Scientist: The target is profilin, an actin-binding protein, from Dictyostelium. Its sequence is MQMIDAEIIKKCEYMDNEASLCFLLIKDDNIVYKSKSFLLLDSDILQFKELFTAFNQGQLLSINNAPFSVDEKDNVENNYFTGKDNNGNIIHIKETLGFIFVVIVSPDSSLKRKEILELAHNLIEVK

The starting design is a 78-residue minibinder: PSESEKLLAKAKKIVEEAINDNPAFTEEEKERMKKRANLILSILAKLSGGDPEVILNAARSFLEDIKEEGEEKAKKSQ

A model of the two together, with the target as the first chain:
Amino acid sequence: MQMIDAEIIKKCEYMDNEASLCFLLIKDDNIVYKSKSFLLLDSDILQFKELFTAFNQGQLLSINNAPFSVDEKDNVENNYFTGKDNNGNIIHIKETLGFIFVVIVSPDSSLKRKEILELAHNLIEVK
Amino acid sequence: PSESEKLLAKAKKIVEEAINDNPAFTEEEKERMKKRANLILSILAKLSGGDPEVILNAARSFLEDIKEEGEEKAKKSQ
């Protein structure tokens, strides 16, 4: 197991505590950070890795018993998926450098694909 | 304030003015857009350690989005 960079944890703490972002960061099937608002069952974690190995159009993810339909694979970013639940919440799932970064956005928030990619880059790839 | 904090404040002001000056948006839409832009600019500035290139690129990206969304909304109201 590689050591998790303490700077990544500090960045996650800022996004959680100061920005109230609803997100989850996973490395090697282990939770690195789960924001206070991100509700998750332990059994839910494996679903994210399976998306990147065996994607099926319209596949359902169950996040804390709330179903999200994953309808879009980004052809430019092969390691990026989005899904929607019945309330219009959008789940963004990005993999980079062995991390899986998951963000849930409510209908009242308009985080876009490019913003999620910038967050993942500055969280994980910038030292 | 640090140089990166001054740059962030200036970037936020430029984006806010671009939103306010666009006639395609209602006042409610403008307030929602400004709140989101300020939040994202603050997060990116923090995560990048105040990198001026990151702050400026994010601001530029928001300016492009504002223009595009305003043009799309103007087309729908024809």

Which part of profilin does it cover?

Colleague: A helical surface made of profilin's Lys11, Tyr14, Met15, Ala19, Lys114, Glu115, Glu118, Leu119, Asn122 and Leu123, plus a loop carrying Ser110, Leu111 and Lys112. The binder faces it with helices 2 and 3. All the structures, and every gain, loss or tie, are computational estimates rather than measurements.

Scientist: Mutations are always in the binder, and each design is compared with the template, the best so far. What about Glu16→Arg with Phe62→Leu? Glu16, in helix 1, has no steady contact, while Phe62, in helix 3, rests against profilin's Glu115.

Colleague: The pair is favored by the calculation and becomes the template. Arg16 makes no steady contact either, and Leu62 only grazes Glu115. The contacts don't explain the gain, and neither mutation can be credited alone.

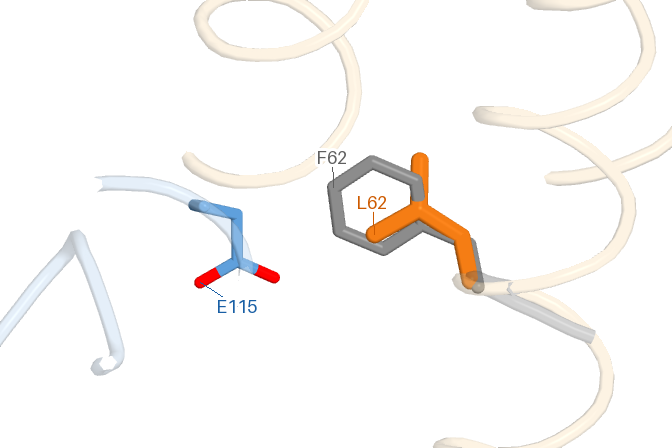
Phe62→Leu beside profilin's Glu115, with the old side chain gray, the new one orange and target residues blue. These views use one predicted model apiece and draw its polar contacts as dashes; the text counts only contacts that most of the models share.

Scientist: How about Arg36→His and Asp65→Thr? Arg36, in helix 2, hydrogen-bonds to the backbone of profilin's Ser110, lies against Ser110 and Lys112, and forms a salt bridge with Glu115. Asp65, in helix 3, pairs with the target's Lys114 but sits near the like-charged Glu115.

Colleague: That is a large predicted loss. His36 keeps the backbone bond and Thr65 meets Lys112, but both salt bridges go. The binder's Ser61 also loses its hydrogen bond to Lys114, which pairs with the binder's Glu64 instead. Shorter, mostly uncharged side chains probably suit this charged patch poorly.

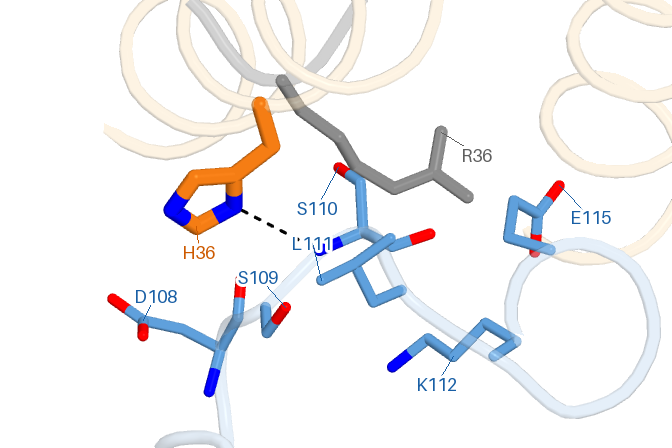
Arg36→His with profilin's Asp108 to Lys112 and Glu115.

Scientist: And Arg36→Tyr with Glu69→Gln? Arg36 links profilin's Ser110 and Glu115, and Glu69, in helix 3, forms a salt bridge with its Lys112.

Colleague: It comes out far behind in the prediction, with no reliable placement on the target. Neither replacement is charged, so the loss of ion pairing is a plausible cause.

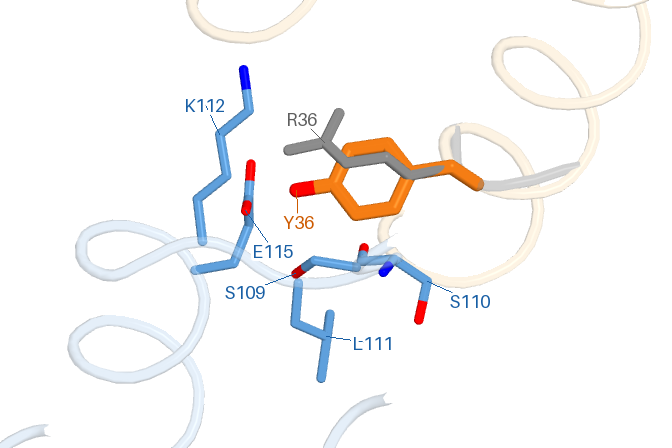
Arg36→Tyr laid onto the template's pose, near profilin's Ser110, Lys112 and Glu115.

Scientist: Suppose that same arginine changes by Arg36→Lys, together with Ser42→Tyr. Ser42, in helix 2, just brushes profilin's Tyr14.

Colleague: The calculation strongly disfavors it, and the binding position is uncertain. Lysine keeps the charge but has fewer hydrogen-bond donors, while tyrosine adds considerable bulk. Either could be responsible.

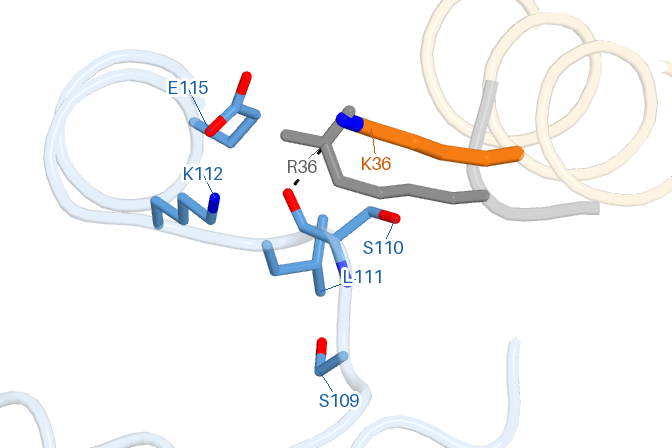
Arg36→Lys near profilin's Ser110, Lys112 and Glu115.

Scientist: What of Ser42→Met with Ser61→Pro? Ser42 has that light contact with the target's Tyr14, and Ser61, in helix 3, hydrogen-bonds to its Lys114.

Colleague: This design is predicted to bind much more weakly. Met42 still only skims Tyr14, and Pro61 touches Lys114 without the hydrogen bond. Proline also lacks the backbone NH that a helix relies on, so it may distort helix 3.

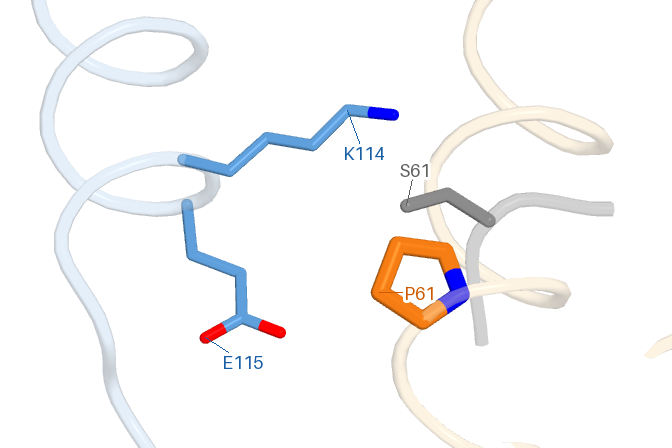
Ser61→Pro beside profilin's Lys114 and Glu115.

Scientist: Take Ala11→Ser in the binder's helix 1 and Asn22→Gln in one of its loops. Neither original residue has a steady target contact.

Colleague: The prediction is essentially unchanged, and the template stays. The new residues make no lasting contact either, as might be expected for mild changes away from the interface.

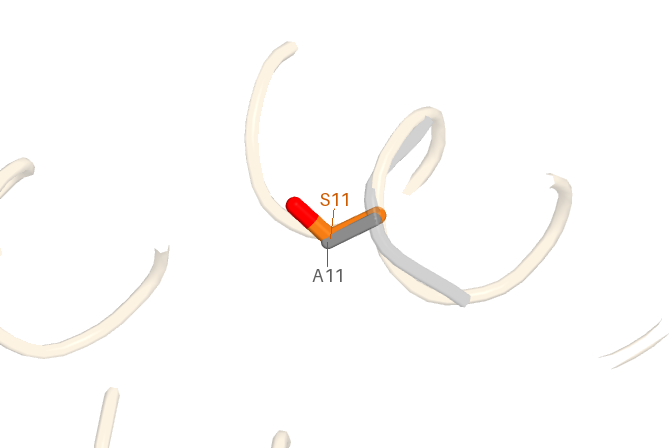
Ala11→Ser, with no target residue close enough to draw.

Scientist: What happens with Ser42→Tyr and Glu69→Tyr? Ser42 grazes profilin's Tyr14, and Glu69 pairs with its Lys112.

Colleague: They are computed to be highly unfavorable, and no dependable complex emerges. Both designs with Tyr42 lack a clear placement, which suggests crowding, but this one also removes the charge opposite Lys112.

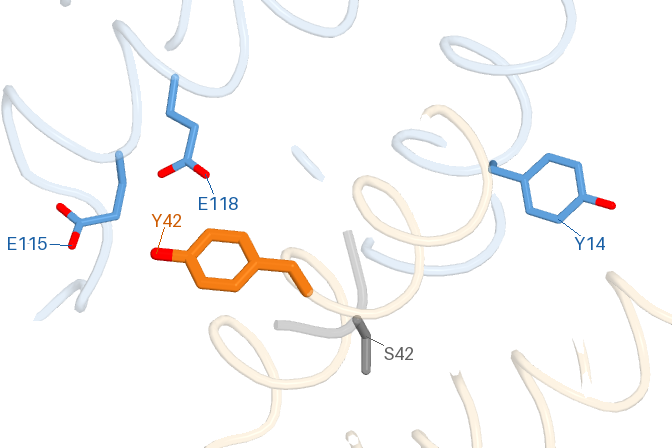
Ser42→Tyr with profilin's Tyr14, Glu115 and Glu118.

Scientist: And Leu62→Phe with Glu69→Met? Leu62 lightly touches the target's Glu115, and Glu69 makes the Lys112 salt bridge.

Colleague: The predicted loss is large. Phe62 and Met69 only brush Glu115 and Lys112, respectively. Methionine has the length but not the charge to pair with lysine, which probably matters, though restoring the starting phenylalanine may cost something too.

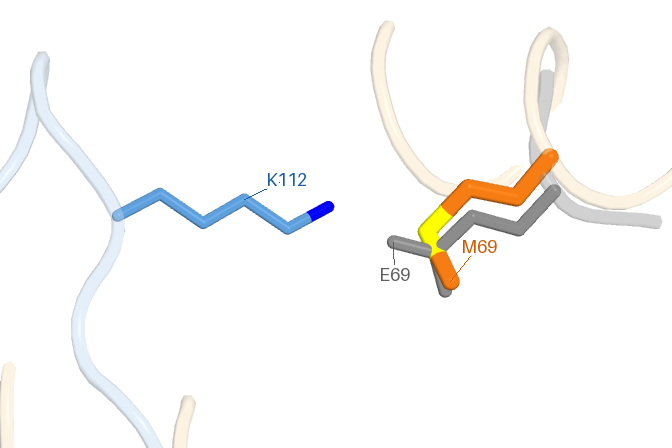
Glu69→Met beside profilin's Lys112.

Scientist: Consider Arg32→Lys and Arg36→Lys, both in helix 2. Arg32 skims profilin's Asp108, while Arg36 engages its Ser110 and Glu115.

Colleague: The design comes out behind in the prediction. Yet Lys36 keeps the backbone bond and salt bridge, Lys32 settles against Asp108, and the binder's Leu44 gains contact with the target's Asn122. The contacts offer no clear reason. The loss is smaller than when Lys36 accompanies Tyr42, which adds to the suspicion about that tyrosine.

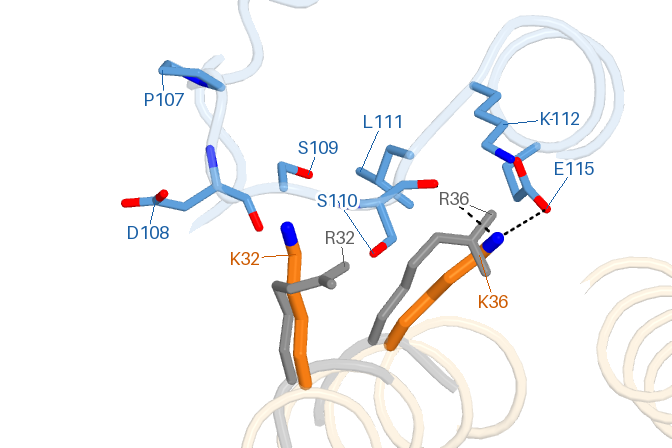
Arg32→Lys and Arg36→Lys with profilin's Pro107 to Lys112 and Glu115.

Scientist: What about Leu39→His and Ile40→Met, also in helix 2? Leu39 covers the target's Ala19, and Ile40 sits against its Leu111 and Glu115.

Colleague: These are heavily disfavored by the calculation. Met40 keeps both partners and adds Leu119, but His39 hardly reaches Ala19. Elsewhere, the binder's Leu44 gains profilin's Asn122, while Leu47 loses its Leu123. A polar ring may be a poor cover for alanine's methyl group, though methionine could also shift the fit.

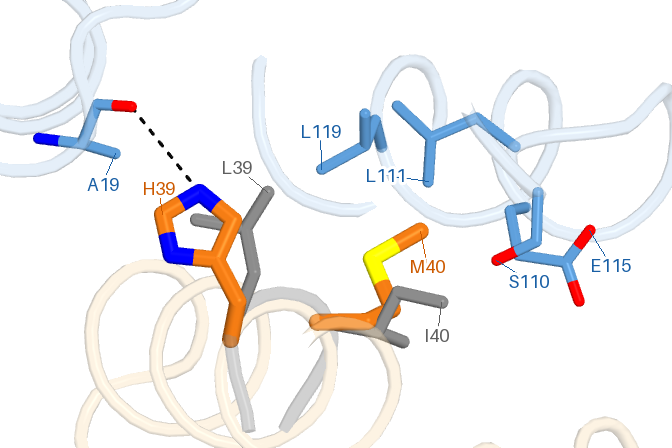
Leu39→His and Ile40→Met with profilin's Ala19, Leu111, Glu115 and Leu119.

Scientist: And Ile40→Leu with Leu47→Ser? Ile40 touches profilin's Leu111 and Glu115. Leu47, further along helix 2, nestles among the target's Lys11, Met15, Asn122 and Leu123, and its backbone hydrogen-bonds to Lys11.

Colleague: Predicted binding is far weaker, with no trustworthy position for the binder. Serine would leave much of leucine's nonpolar space empty. That seems the likelier cause, although the change of branching at position 40 isn't tested separately.

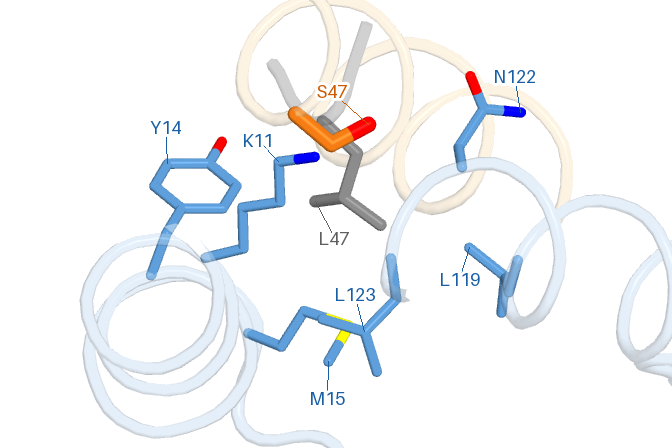
Leu47→Ser among profilin's Lys11, Met15, Asn122 and Leu123.

Scientist: How do Ile43→Leu and Asn57→Arg fare? Ile43, in helix 2, lies against the target's Met15, Ala19 and Leu119. Asn57, in helix 3, has no steady contact.

Colleague: The design is predicted to bind more tightly and becomes the template, keeping Arg16 and Leu62. Leu43 retains those partners and adds profilin's Tyr14, while Arg57 forms a salt bridge with its Glu118. Leucine's more distant branch may fill the patch better, and arginine has the reach and charge for the glutamate. Either or both could account for the gain.

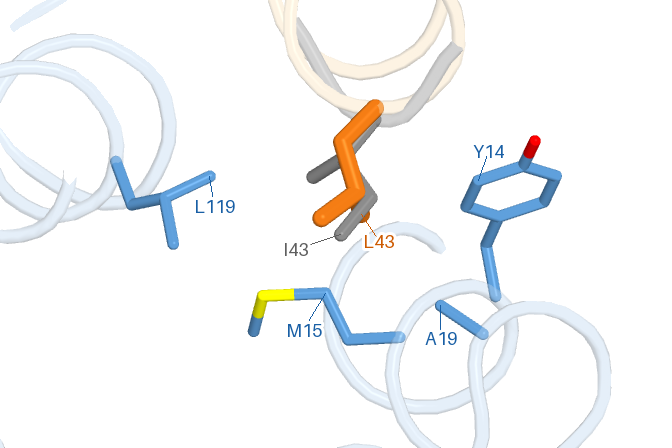
Ile43→Leu among profilin's Tyr14, Met15, Ala19 and Leu119.

Scientist: From that template, what about Ile40→Ala and Leu62→Gln? Ile40 contacts profilin's Leu111 and Glu115, and Leu62 grazes Glu115.

Colleague: It is a predicted loss. Ala40 no longer reaches Leu111. Gln62 hydrogen-bonds to Glu115, and the binder's Asp65 is no longer close to that like charge, but the Arg36 bond to profilin's Ser110 and the Ser61 bond to its Lys114 both disappear. The new bond apparently doesn't repay the lost packing and polar contacts.

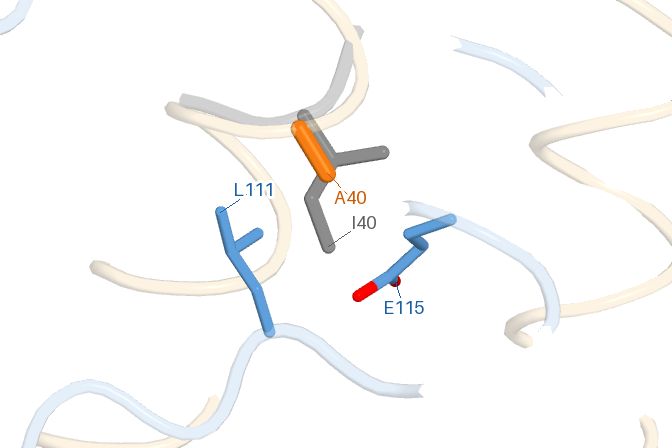
Ile40→Ala beside profilin's Leu111 and Glu115.

Scientist: Take Arg36→Tyr with Val54→Asn. Arg36 still bonds to the target's Ser110 and Glu115, and Val54, in helix 3, brushes its Asn122.

Colleague: That is computed to be very unfavorable, and the binder's placement is unresolved. Both designs with Tyr36 behave this way, consistent with a need for positive charge there, though each carries another mutation.

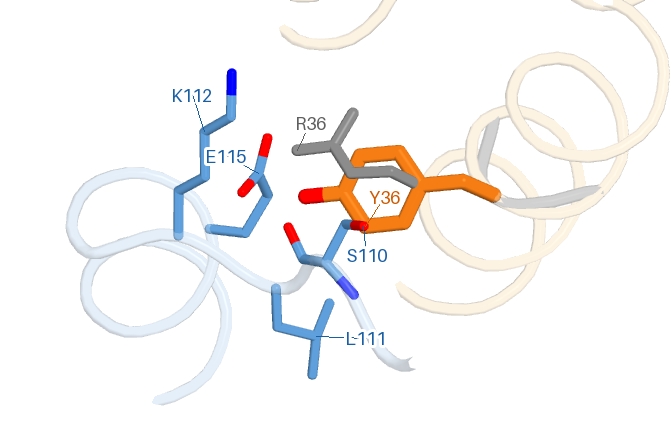
Arg36→Tyr laid onto the template's pose, with profilin's Ser110, Leu111, Lys112 and Glu115.

Scientist: And Leu43→Val with Ser61→Lys? Leu43 touches profilin's Tyr14, Met15, Ala19 and Leu119, and Ser61 hydrogen-bonds to its Lys114.

Colleague: The prediction puts it far behind, without a convincing complex. Valine may be too short to fill the patch, and Lys61 would bring a positive charge next to Lys114.

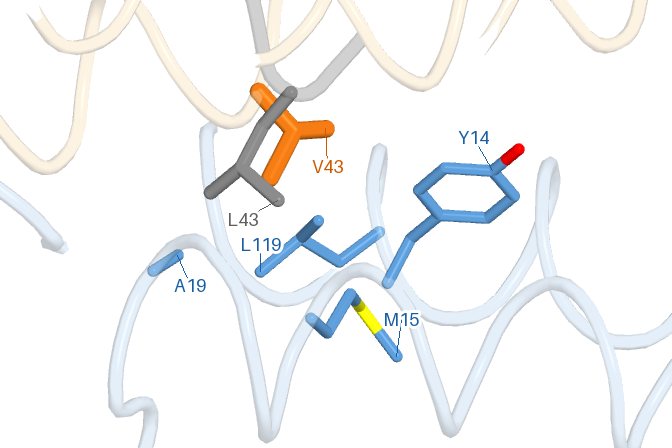
Leu43→Val among profilin's Tyr14, Met15, Ala19 and Leu119.

Scientist: What about Lys46→Gln and Leu47→Tyr in helix 2? Lys46 lies along the target's Tyr14. Leu47 now contacts its Lys11, Met15 and Leu119, with the backbone bond to Lys11.

Colleague: The calculation disfavors them sharply and gives no reliable arrangement. Tyrosine may be too bulky for leucine's place, just as serine may be too small. Glutamine also removes a charge that could interact favorably with Tyr14's ring.

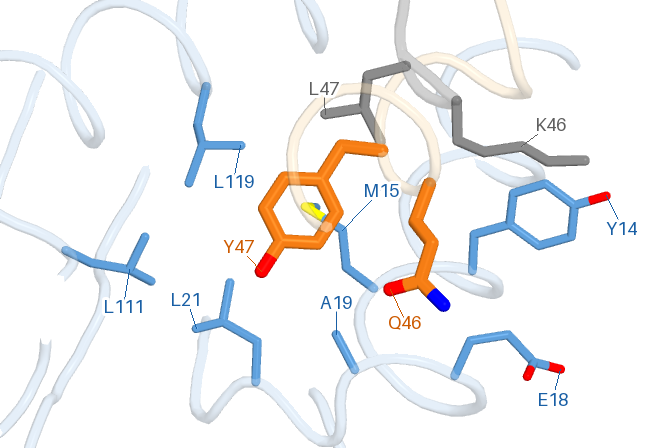
Lys46→Gln and Leu47→Tyr near profilin's Tyr14, Met15, Ala19 and Leu119.

Scientist: How about Ser48→Tyr with Glu69→Asp? Ser48, in helix 2, skims profilin's Asn122, and Glu69 pairs with its Lys112.

Colleague: Together they bring a large predicted loss. Tyr48 hydrogen-bonds to the target's Glu118 and leans on it and Asn122, and Leu47 gains a backbone bond to Asn122. However, Asp69 loses the salt bridge, and the binder's Leu39, Leu43 and Leu44 lose contact with profilin's Ala19, Met15 and Leu119, respectively. The ring may pry helix 2 away, and aspartate seems too short to pair with Lys112.

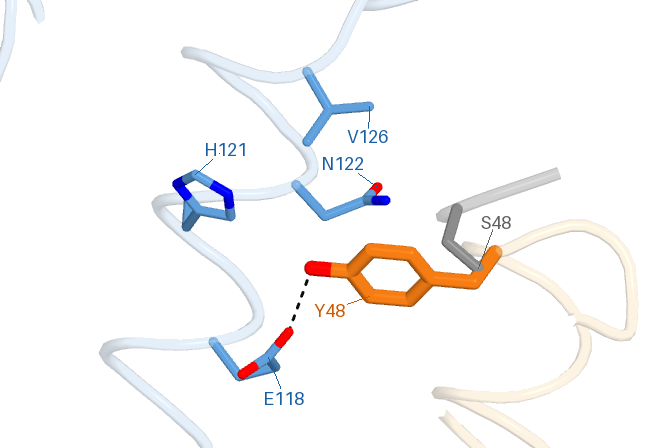
Ser48→Tyr with profilin's Glu118, His121, Asn122 and Val126.

Scientist: Which design is best overall?

Colleague: The template carrying Glu16→Arg, Ile43→Leu, Asn57→Arg and Phe62→Leu. It comes out ahead of the start, with a confidently predicted interface. Its sequence is PSESEKLLAKAKKIVREAINDNPAFTEEEKERMKKRANLILSLLAKLSGGDPEVILRAARSLLEDIKEEGEEKAKKSQ

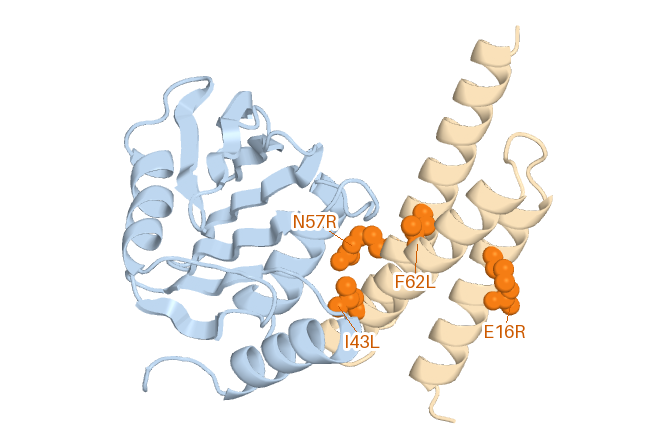
The final complex, with profilin pale blue, the binder pale orange and the side chains that differ from the start as orange spheres.

Scientist: So what does this target want from a binder?

Colleague: The predictions favor a strip of medium-sized aliphatic side chains on helix 2. Leu39, Ile40, Leu43, Leu44 and Leu47 cover profilin's Met15, Ala19, Leu111 and Leu119, with Leu43 and Lys46 against its Tyr14.

Around that strip, they favor matched polar partners: Arg36 for the target's Ser110 backbone and Glu115, Arg57 for Glu118, Ser61 for Lys114, Asp65 for Lys112 and Lys114, and the long, acidic Glu69 for Lys112.

They disfavor designs that shrink the strip or make it polar, put bulky residues at binder positions 42, 47 or 48, place proline or lysine at 61, or replace Arg36 or Glu69. Because the mutations come in pairs, each preference is an inference. In these predictions, new contacts tend not to pay when established packing and salt bridges are lost alongside them.